The target was an ArsC/Spx/MgsR family protein from Lactococcus petauri: MIKVYIRIGCTSCYNTIDWFEKYKIKIKIIDINDITKRDLITALSYTTNGTRDLVKQRNRVTNKSRNKLKLLNEMNFNEGLCYLKSNTDILRSPIVLDKEKIVVGYNRDELRMFLSPEYKKCIIH

The starting binder was a nanobody, numbered here sequentially along its chain: QVQLVESGGGLVQAEGSLRLSCLVSGDTSNIFAMGWYRQAPGKQREFVARIYLDGVTTYADSVRGRFTISKDNSKKTLYLQMGSLQPEDTAVYYCRLINSLSYWGQGTQVTVSS

Backbone model:
């Protein structure tokens, strides 16, 4: 099951949902503030750069969020994970997650992976 | 627990109009969006229209410009105004309330005669 974690007011989130609907791909839409610790761990396992791939850039956020990003950089893995779960406002959106891949933000090139024959072969098995 | 009851379906001639309603009852906390889907005989269910909590709307290409989704929060009712109806719009129309659980109505039949 493809999970799409979204935020209300997020144009990239709406564009991503519209993309999946256009291609008739079944998704589960979830409020990003309801992201589980287990799904955060799974998402991090698919990233190249860990938490940096999941959080907003420092120069694109409020001063309050910027301070949260600074604190995160000083934390170990377990501290950072708990901090993210309690501070979901600093997560990027959308986060698209399935059992094999992650897509962060609206990225049509990466989303096309859900159209590939290899993806459909994995579902069969 | 949430219940969705569609109404307003029926038989209409081509180029006609119809307004569907969906009454929402129960616990509606944490809703992101509400929408309409349809299923024609022998086909898979397809997206028609969605309205998000912030009022942003989106439509399938096949209905854009002909259908209008709206809601009345005070009446807890979702609407679909369907104009310029064609035989290809014949389907069972389902209301959907979207949160982490996703709820569906039982559907209302729309039949467009030529």
């Amino acid at each position: 099951m493809i999970k799409v974690y979204i935020r209300i007011g997020c144009t990239s989130c709406y564009n991503t949902i519209d993309w999946f609907e256009k291609y008739k791909i079944k998704i589960k839409i979830i409020d990003i503030n309801d992201i589980t610790k287990r799904d955060l761990i799974t998402a991090l396992s698919y990233t190249t750069n860990g938490t940096r791939d999941l959080v907003k850039q420092r120069n694109r956020v409020t001063n309050k969020s910027r301070n949260k990003l600074k604190l995160l950089n000083e934390m170990n893995f377990n501290e950072g994970l708990c901090y993210l779960k309690s501070n979901t406002d600093i997560l990027r959106s959308p986060i698209v997650l399935d059992k094999e891949k992650i897509v962060v933000g609206y990225n049509r090139d990466e989303l096309r992976m859900f159209l590939s024959p290899e993806y459909k072969k994995c579902i069969i098995h | 627990q949430v219940q969705l009851v569609e109404s307003g379906g029926g038989l209409v001639q081509a180029e006609g109009s119809l307004r569907l309603s969906c009454l929402v009852s129960g616990d509606t906390s944490n809703i992101f969006a509400m929408g309409w889907y349809r299923q024609a005989p022998g086909k898979q269910r397809e997206f028609v229209a969605r309205i998000y909590l912030d009022g942003v709307t989106t439509y399938a290409d096949s209905v854009r410009g002909r259908f209008t989704i709206s809601k009345d929060n005070s009446k807890k009712t979702l609407y679909l105004q369907m104009g310029s109806l064609q035989p290809e719009d014949t389907a069972v129309y389902y209301c959907r309330l979207i949160n982490s659980l996703s709820y569906w109505g039982q559907g209302t039949q729309v039949t467009v005669s030529s």

The site on the target combined a helix face (Y14, I17, D18, E21), strand residues (I6 and K28 to D31) and loop residues (I8, G9, K24). At the start, the nanobody's CDR1 residue F32 lay against the strands, CDR2 reached the helix and the I8 loop, and I98 in CDR3 rested on target I29. Framework residues Y37 and F47 both met target E21. Every structure and outcome below reflects what a prediction model made of the interface, and none was measured in a lab.

The first mutant, F32→Y in CDR1, was far inferior to the starting design by the score. The phenylalanine had nestled among target I6, I8, I29, I30 and D31, whereas with tyrosine the model could not place the nanobody reliably. The only difference is a hydroxyl, which suggests that this largely hydrophobic patch had no room or no partner for a polar tip.

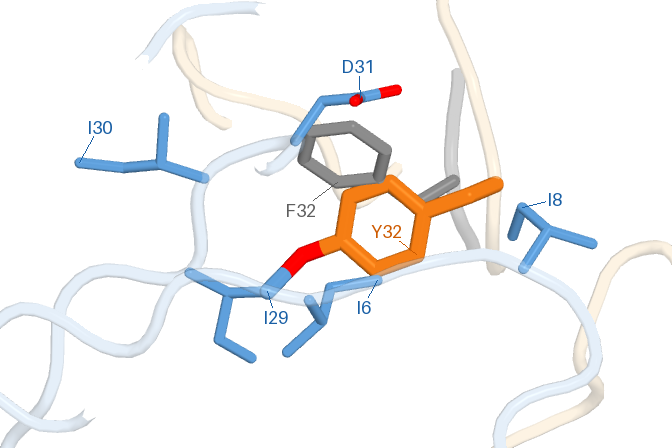
F32→Y beside target I6, I8, I29, I30 and D31, with the old side chain in gray, the new one in orange and target residues in blue. In every panel, a dashed line is a polar contact in that particular model; the text goes by what most predictions agree on, which may be fewer bonds.

With Y52→W in CDR2, the modelled interaction got stronger. Tyrosine had packed against target Y14 and I17, and tryptophan kept both while also reaching I6. Its broader ring probably covered more of the nonpolar surface between helix and strand, outweighing a loosened contact between binder I98 and target I29. This mutant became the running best.

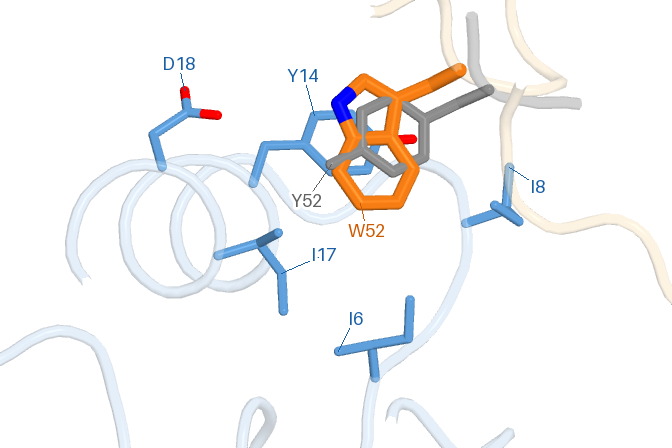
Y52→W with target I6, I8, Y14, I17 and D18.

S100→T in CDR3 left the score about where it was. Serine had only grazed target K28 and I29, and threonine extended that faint contact to I30 and D31. The extra methyl group made no firm contact, and the substitution was not kept.

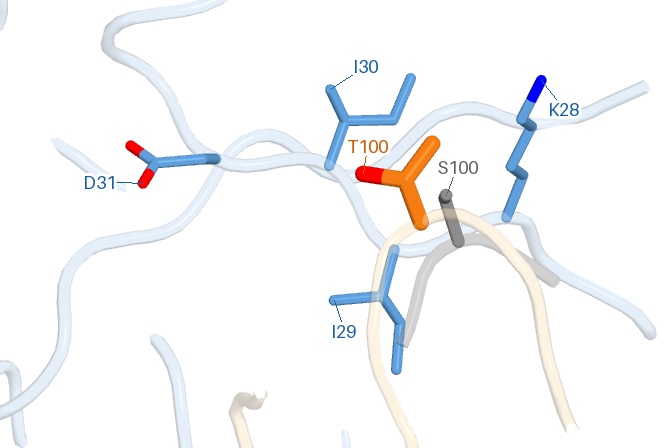
S100→T near target K28, I29, I30 and D31.

The CDR2 pair W52→Y/L53→G proved inferior to the running best. Going back to tyrosine gave up target I6, and glycine merely brushed I8, where leucine had packed. Binder I98 settled back onto target I29, but F32 lost I30. Both substitutions removed nonpolar surface, a plausible cause of the decline, though glycine's own share could not be separated.

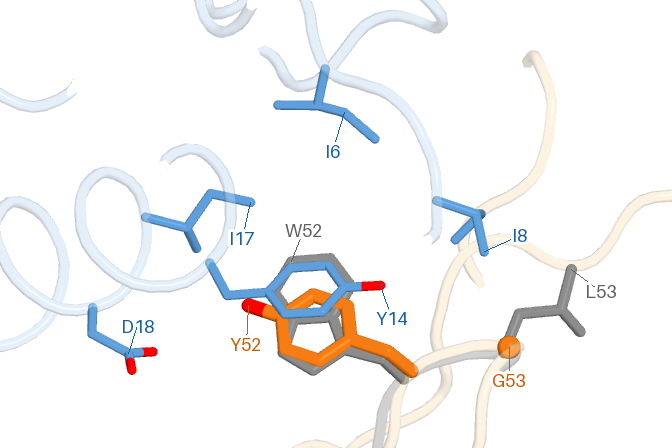
W52→Y/L53→G with target I6, I8, Y14, I17 and D18.

L53→A/T58→K/I98→M, spanning CDR2 and CDR3, came out superior by the score. Alanine still packed on target I8 despite its size. Lysine lost threonine's hydrogen bond to target D18 but stayed against that residue, and methionine lightly touched I17 and E21 as well as I29. Elsewhere, binder R96 gained a salt bridge to target E21, while F47 came away from E21 and W52 from I6.

More positive charge facing the acidic helix may have helped, but no single substitution could be credited. All three were carried into the new running best.

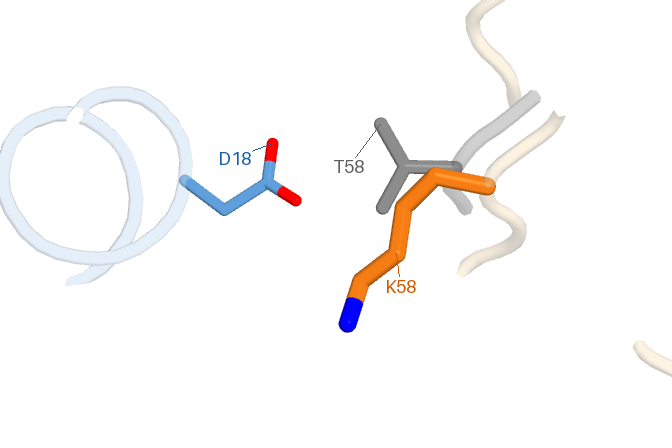
T58→K next to target D18.

The modelled interaction became much weaker with F32→V/D54→E/V56→P in CDR1 and CDR2, and no dependable pose emerged. Previously, F32 had covered the strand patch and V56 had leaned on target Y14. D54 had packed on target I8 and Y14, hydrogen bonding to Y14 and to the backbone of G9. Valine offers less surface than phenylalanine, glutamate holds its charge farther out, and proline constrains the backbone, so any of the three could have contributed.

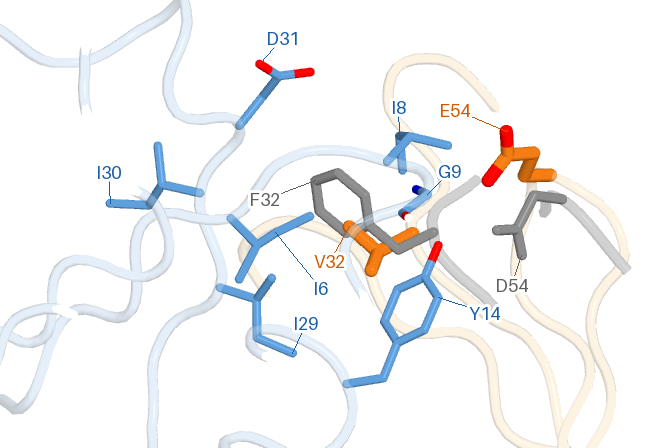
F32→V and D54→E among target I6, I8, G9, Y14, I29, I30 and D31.

For N99→S/S102→D in CDR3, the modelled interaction grew stronger, and the pair joined the running best. Serine at 99 skimmed target I29 just as asparagine had. At 102, a faint contact with target H125 gave way to no consistent contact at all. These contacts did not explain the gain, although an effect on loop shape or overall charge was possible.

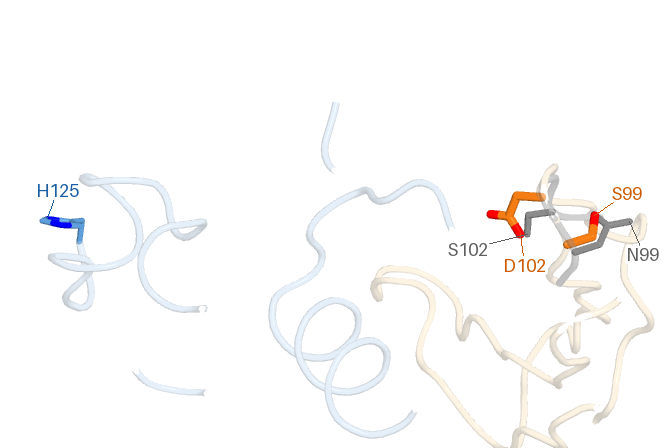
N99→S/S102→D with target H125.

N30→G/I31→Y/S100→T made no real difference to the score and was dropped. The two CDR1 positions had no lasting contact with the target before or after, despite sitting just ahead of F32. In CDR3, threonine brushed target K28 and I29 as serine had.

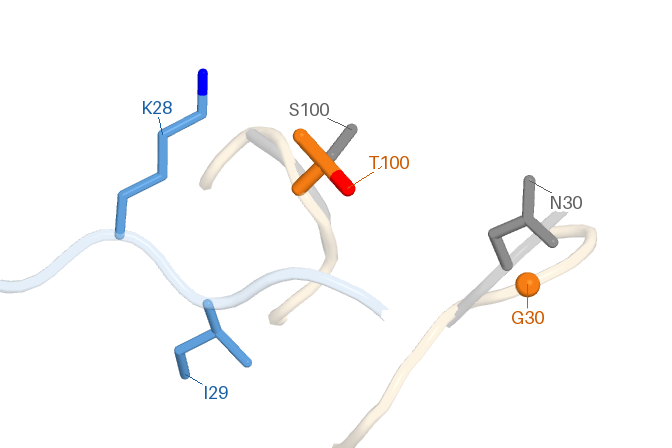
S100→T and N30→G, shown with target K28 and I29.

F32→Y/W52→D was far inferior to the running best, and the model found no convincing arrangement for the complex. It repeated the tyrosine that had been so costly alone, and it put a small charged group in place of the ring lying on target Y14 and I17. Aspartate seemed a poor match for that surface, but F32→Y might have been enough to cause the drop.

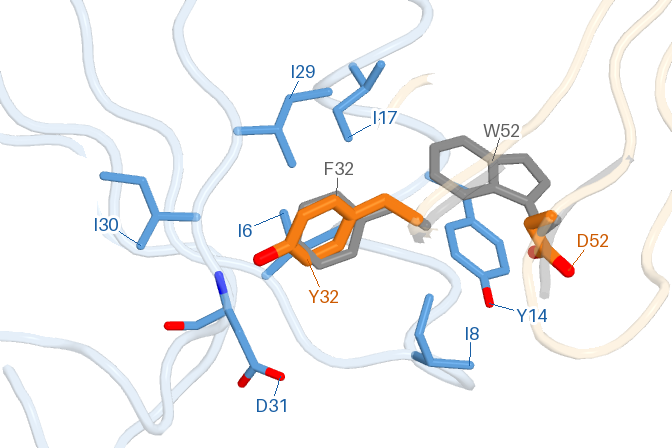
F32→Y/W52→D laid onto the earlier design's pose, with target I6, I8, Y14, I17, I29, I30 and D31.

S100→T, tried alone on the updated running best, again left the modelled interaction essentially unchanged. Both small hydroxyl side chains stayed at the fringe of target K28 and I29, so serine remained.

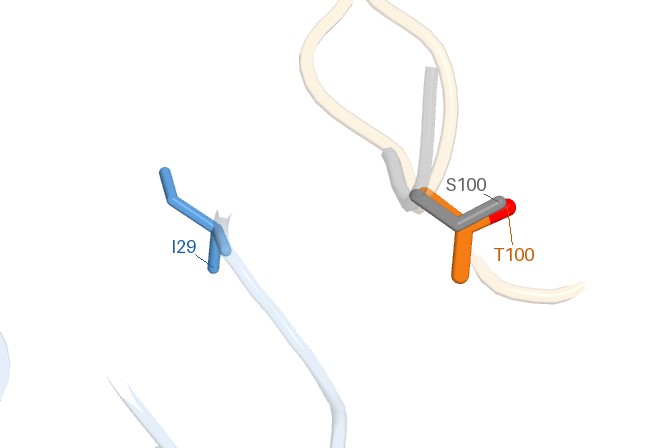
S100→T beside target I29.

A large fall in the score followed M98→D/S100→M in CDR3. Methionine at 98 had lightly touched target I17 and I29, and aspartate made no stable contact. The new methionine at 100 only grazed I29, losing serine's slight contact with K28. Such small contact changes hardly accounted for the result. One possibility is that a negative charge was unwelcome near those isoleucines and the acidic helix.

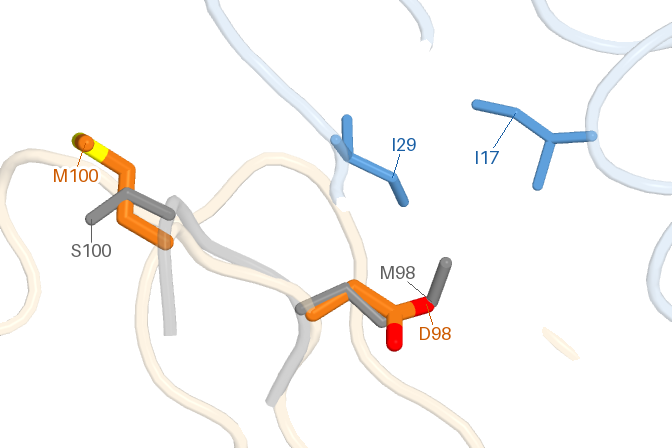
S100→M and M98→D with target I17 and I29.

V56→A/R96→V, in CDR2 and CDR3, weakened the modelled interaction. Alanine still packed on target Y14, but valine at 96 no longer reached the target, so the salt bridge to E21 was gone. Binder F47 returned to E21 without making up the deficit. The lost charge pair was the likelier cause, though the smaller side chain at 56 may also have mattered.

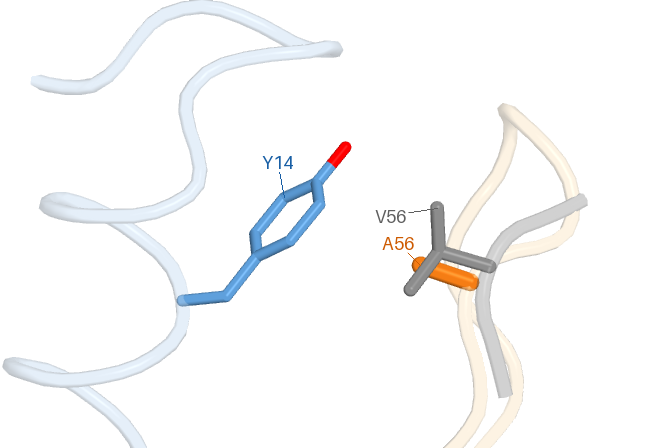
V56→A against target Y14.

By the score, W52→I/R96→Y was far inferior, with no trustworthy pose to inspect. It removed both the tryptophan on target Y14 and I17 and the arginine paired with E21. Isoleucine is hydrophobic but lacks a broad flat face, and tyrosine has no positive charge, so two kinds of contact were probably compromised together.

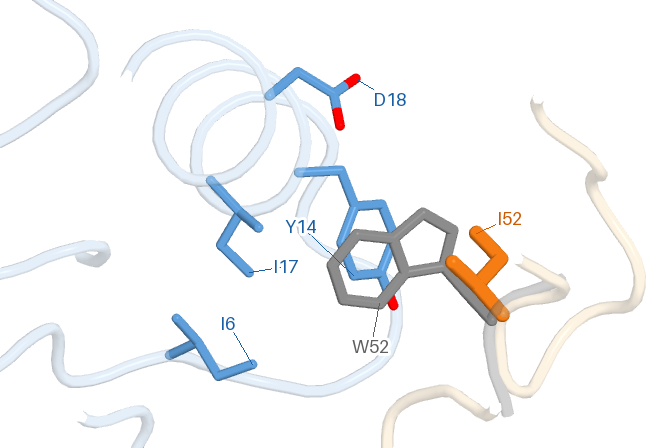
W52→I with target I6, Y14, I17 and D18.

The single CDR2 substitution R50→Y made the modelled interaction much weaker. Arginine had formed salt bridges with both target D18 and E21, which sit about one helical turn apart. Tyrosine managed only a hydrogen bond to D18. With nothing else substituted, this was good evidence that a neutral hydrogen bond could not replace a positive group spanning both acids.

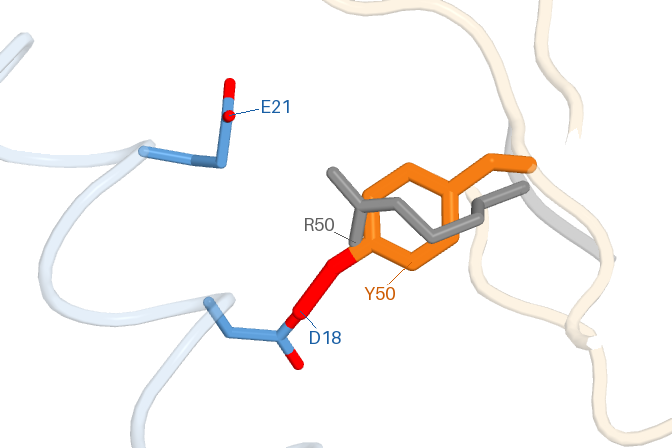
R50→Y facing target D18 and E21.

R50→Q/S100→W also scored far below the running best, and the nanobody adopted a different pose. Glutamine had neither salt bridge and just brushed target S45. Tryptophan, replacing a serine at the edge of K28 and I29, packed on target L44, L72, F77, G80, L81 and L84, with a backbone hydrogen bond to T51. Losing the arginine may have released the original site while tryptophan favored another hydrophobic patch. However snug, that one residue's fit did not compensate.

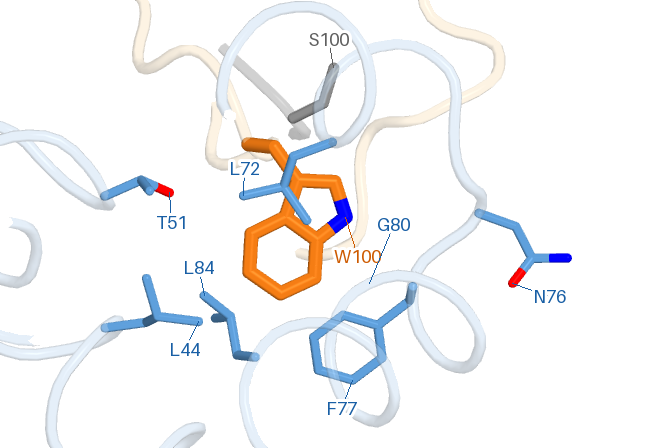
S100→W with target L44, T51, L72, N76, F77, G80 and L84, with the old binder laid onto the new pose.

The score held roughly level for I31→Y alone in CDR1, and it was not adopted. Neither side chain engaged the target consistently, so the added ring apparently had nothing to pack against.

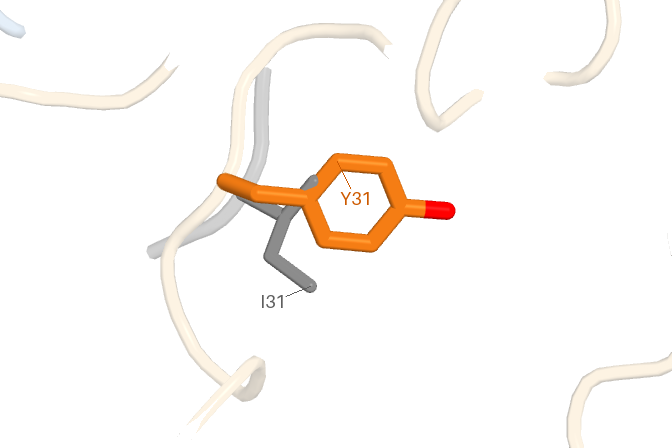
I31→Y, with no target residue close enough to be drawn.

With D54→I/R96→L in CDR2 and CDR3, the modelled interaction weakened sharply and the pose became uncertain. Isoleucine's side chain cannot make aspartate's hydrogen bonds to target Y14 and the G9 backbone, and leucine cannot form a salt bridge with E21. The loss exceeded that of V56→A/R96→V, which hinted at a role for D54 without isolating it.

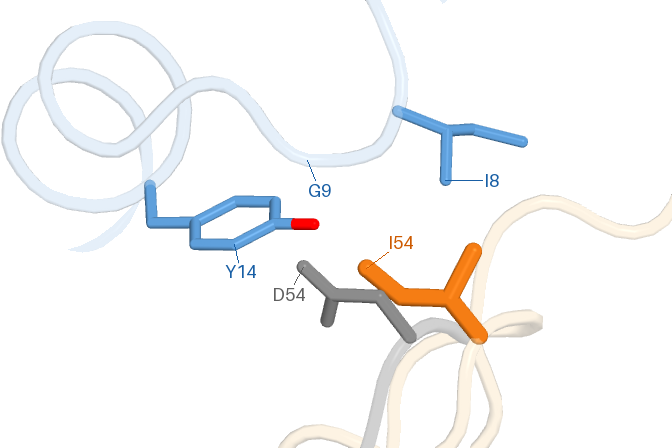
D54→I with target I8, G9 and Y14.

D54→H/R96→N was likewise far inferior by the score and yielded no reliable pose. These replacements were polar, but histidine differs from aspartate in shape and charge, and asparagine is shorter than arginine and neutral. Polarity alone seemed insufficient to preserve the contacts with target G9, Y14 and E21, though the blame could not be divided.

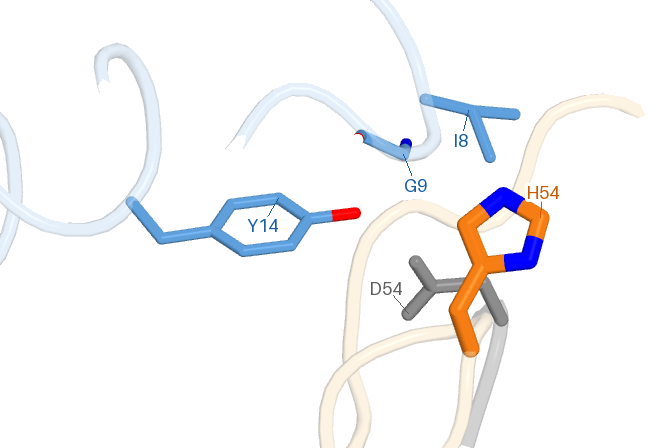
D54→H with target I8, G9 and Y14.

The best design overall carried Y52→W/L53→A/T58→K/I98→M/N99→S/S102→D. It was far superior to the start by the score, and its interface was predicted with confidence: QVQLVESGGGLVQAEGSLRLSCLVSGDTSNIFAMGWYRQAPGKQREFVARIWADGVTKYADSVRGRFTISKDNSKKTLYLQMGSLQPEDTAVYYCRLMSSLDYWGQGTQVTVSS

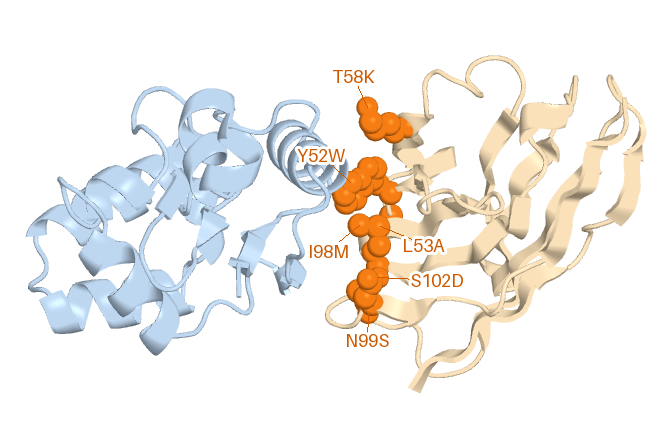
The whole final complex, with the target in pale blue, the binder in pale orange and the side chains that differ from the start as orange spheres.

For this target, the predictions favored a binder that combined aromatic packing with positive charge. Phenylalanine at binder position 32 covered target I6, I8 and I29 to D31, and tryptophan at 52 lay on Y14 and I17, where it outperformed tyrosine. Facing the acidic helix, arginine at 50 bridged target D18 and E21. It was accompanied by binder R96 and a hydrogen bond from Y37 at E21, and by K58 against D18.

Around the target's I8 loop and Y14, the favored design kept aspartate at 54 for its two hydrogen bonds, flanked by small nonpolar side chains, alanine at 53 and valine at 56. Every mutant that replaced D54 or R96 fared worse, although neither was ever changed alone. Binder positions 30 and 31 tolerated the substitutions tried, and 100 took serine or threonine equally well.

The predictions argued most directly against a hydroxyl on the ring at 32 and against giving up the arginine at 50. With less certainty, since these came in combinations, they also disfavored a nonaromatic residue at 52, an acid at 98 and a bulky side chain at 100.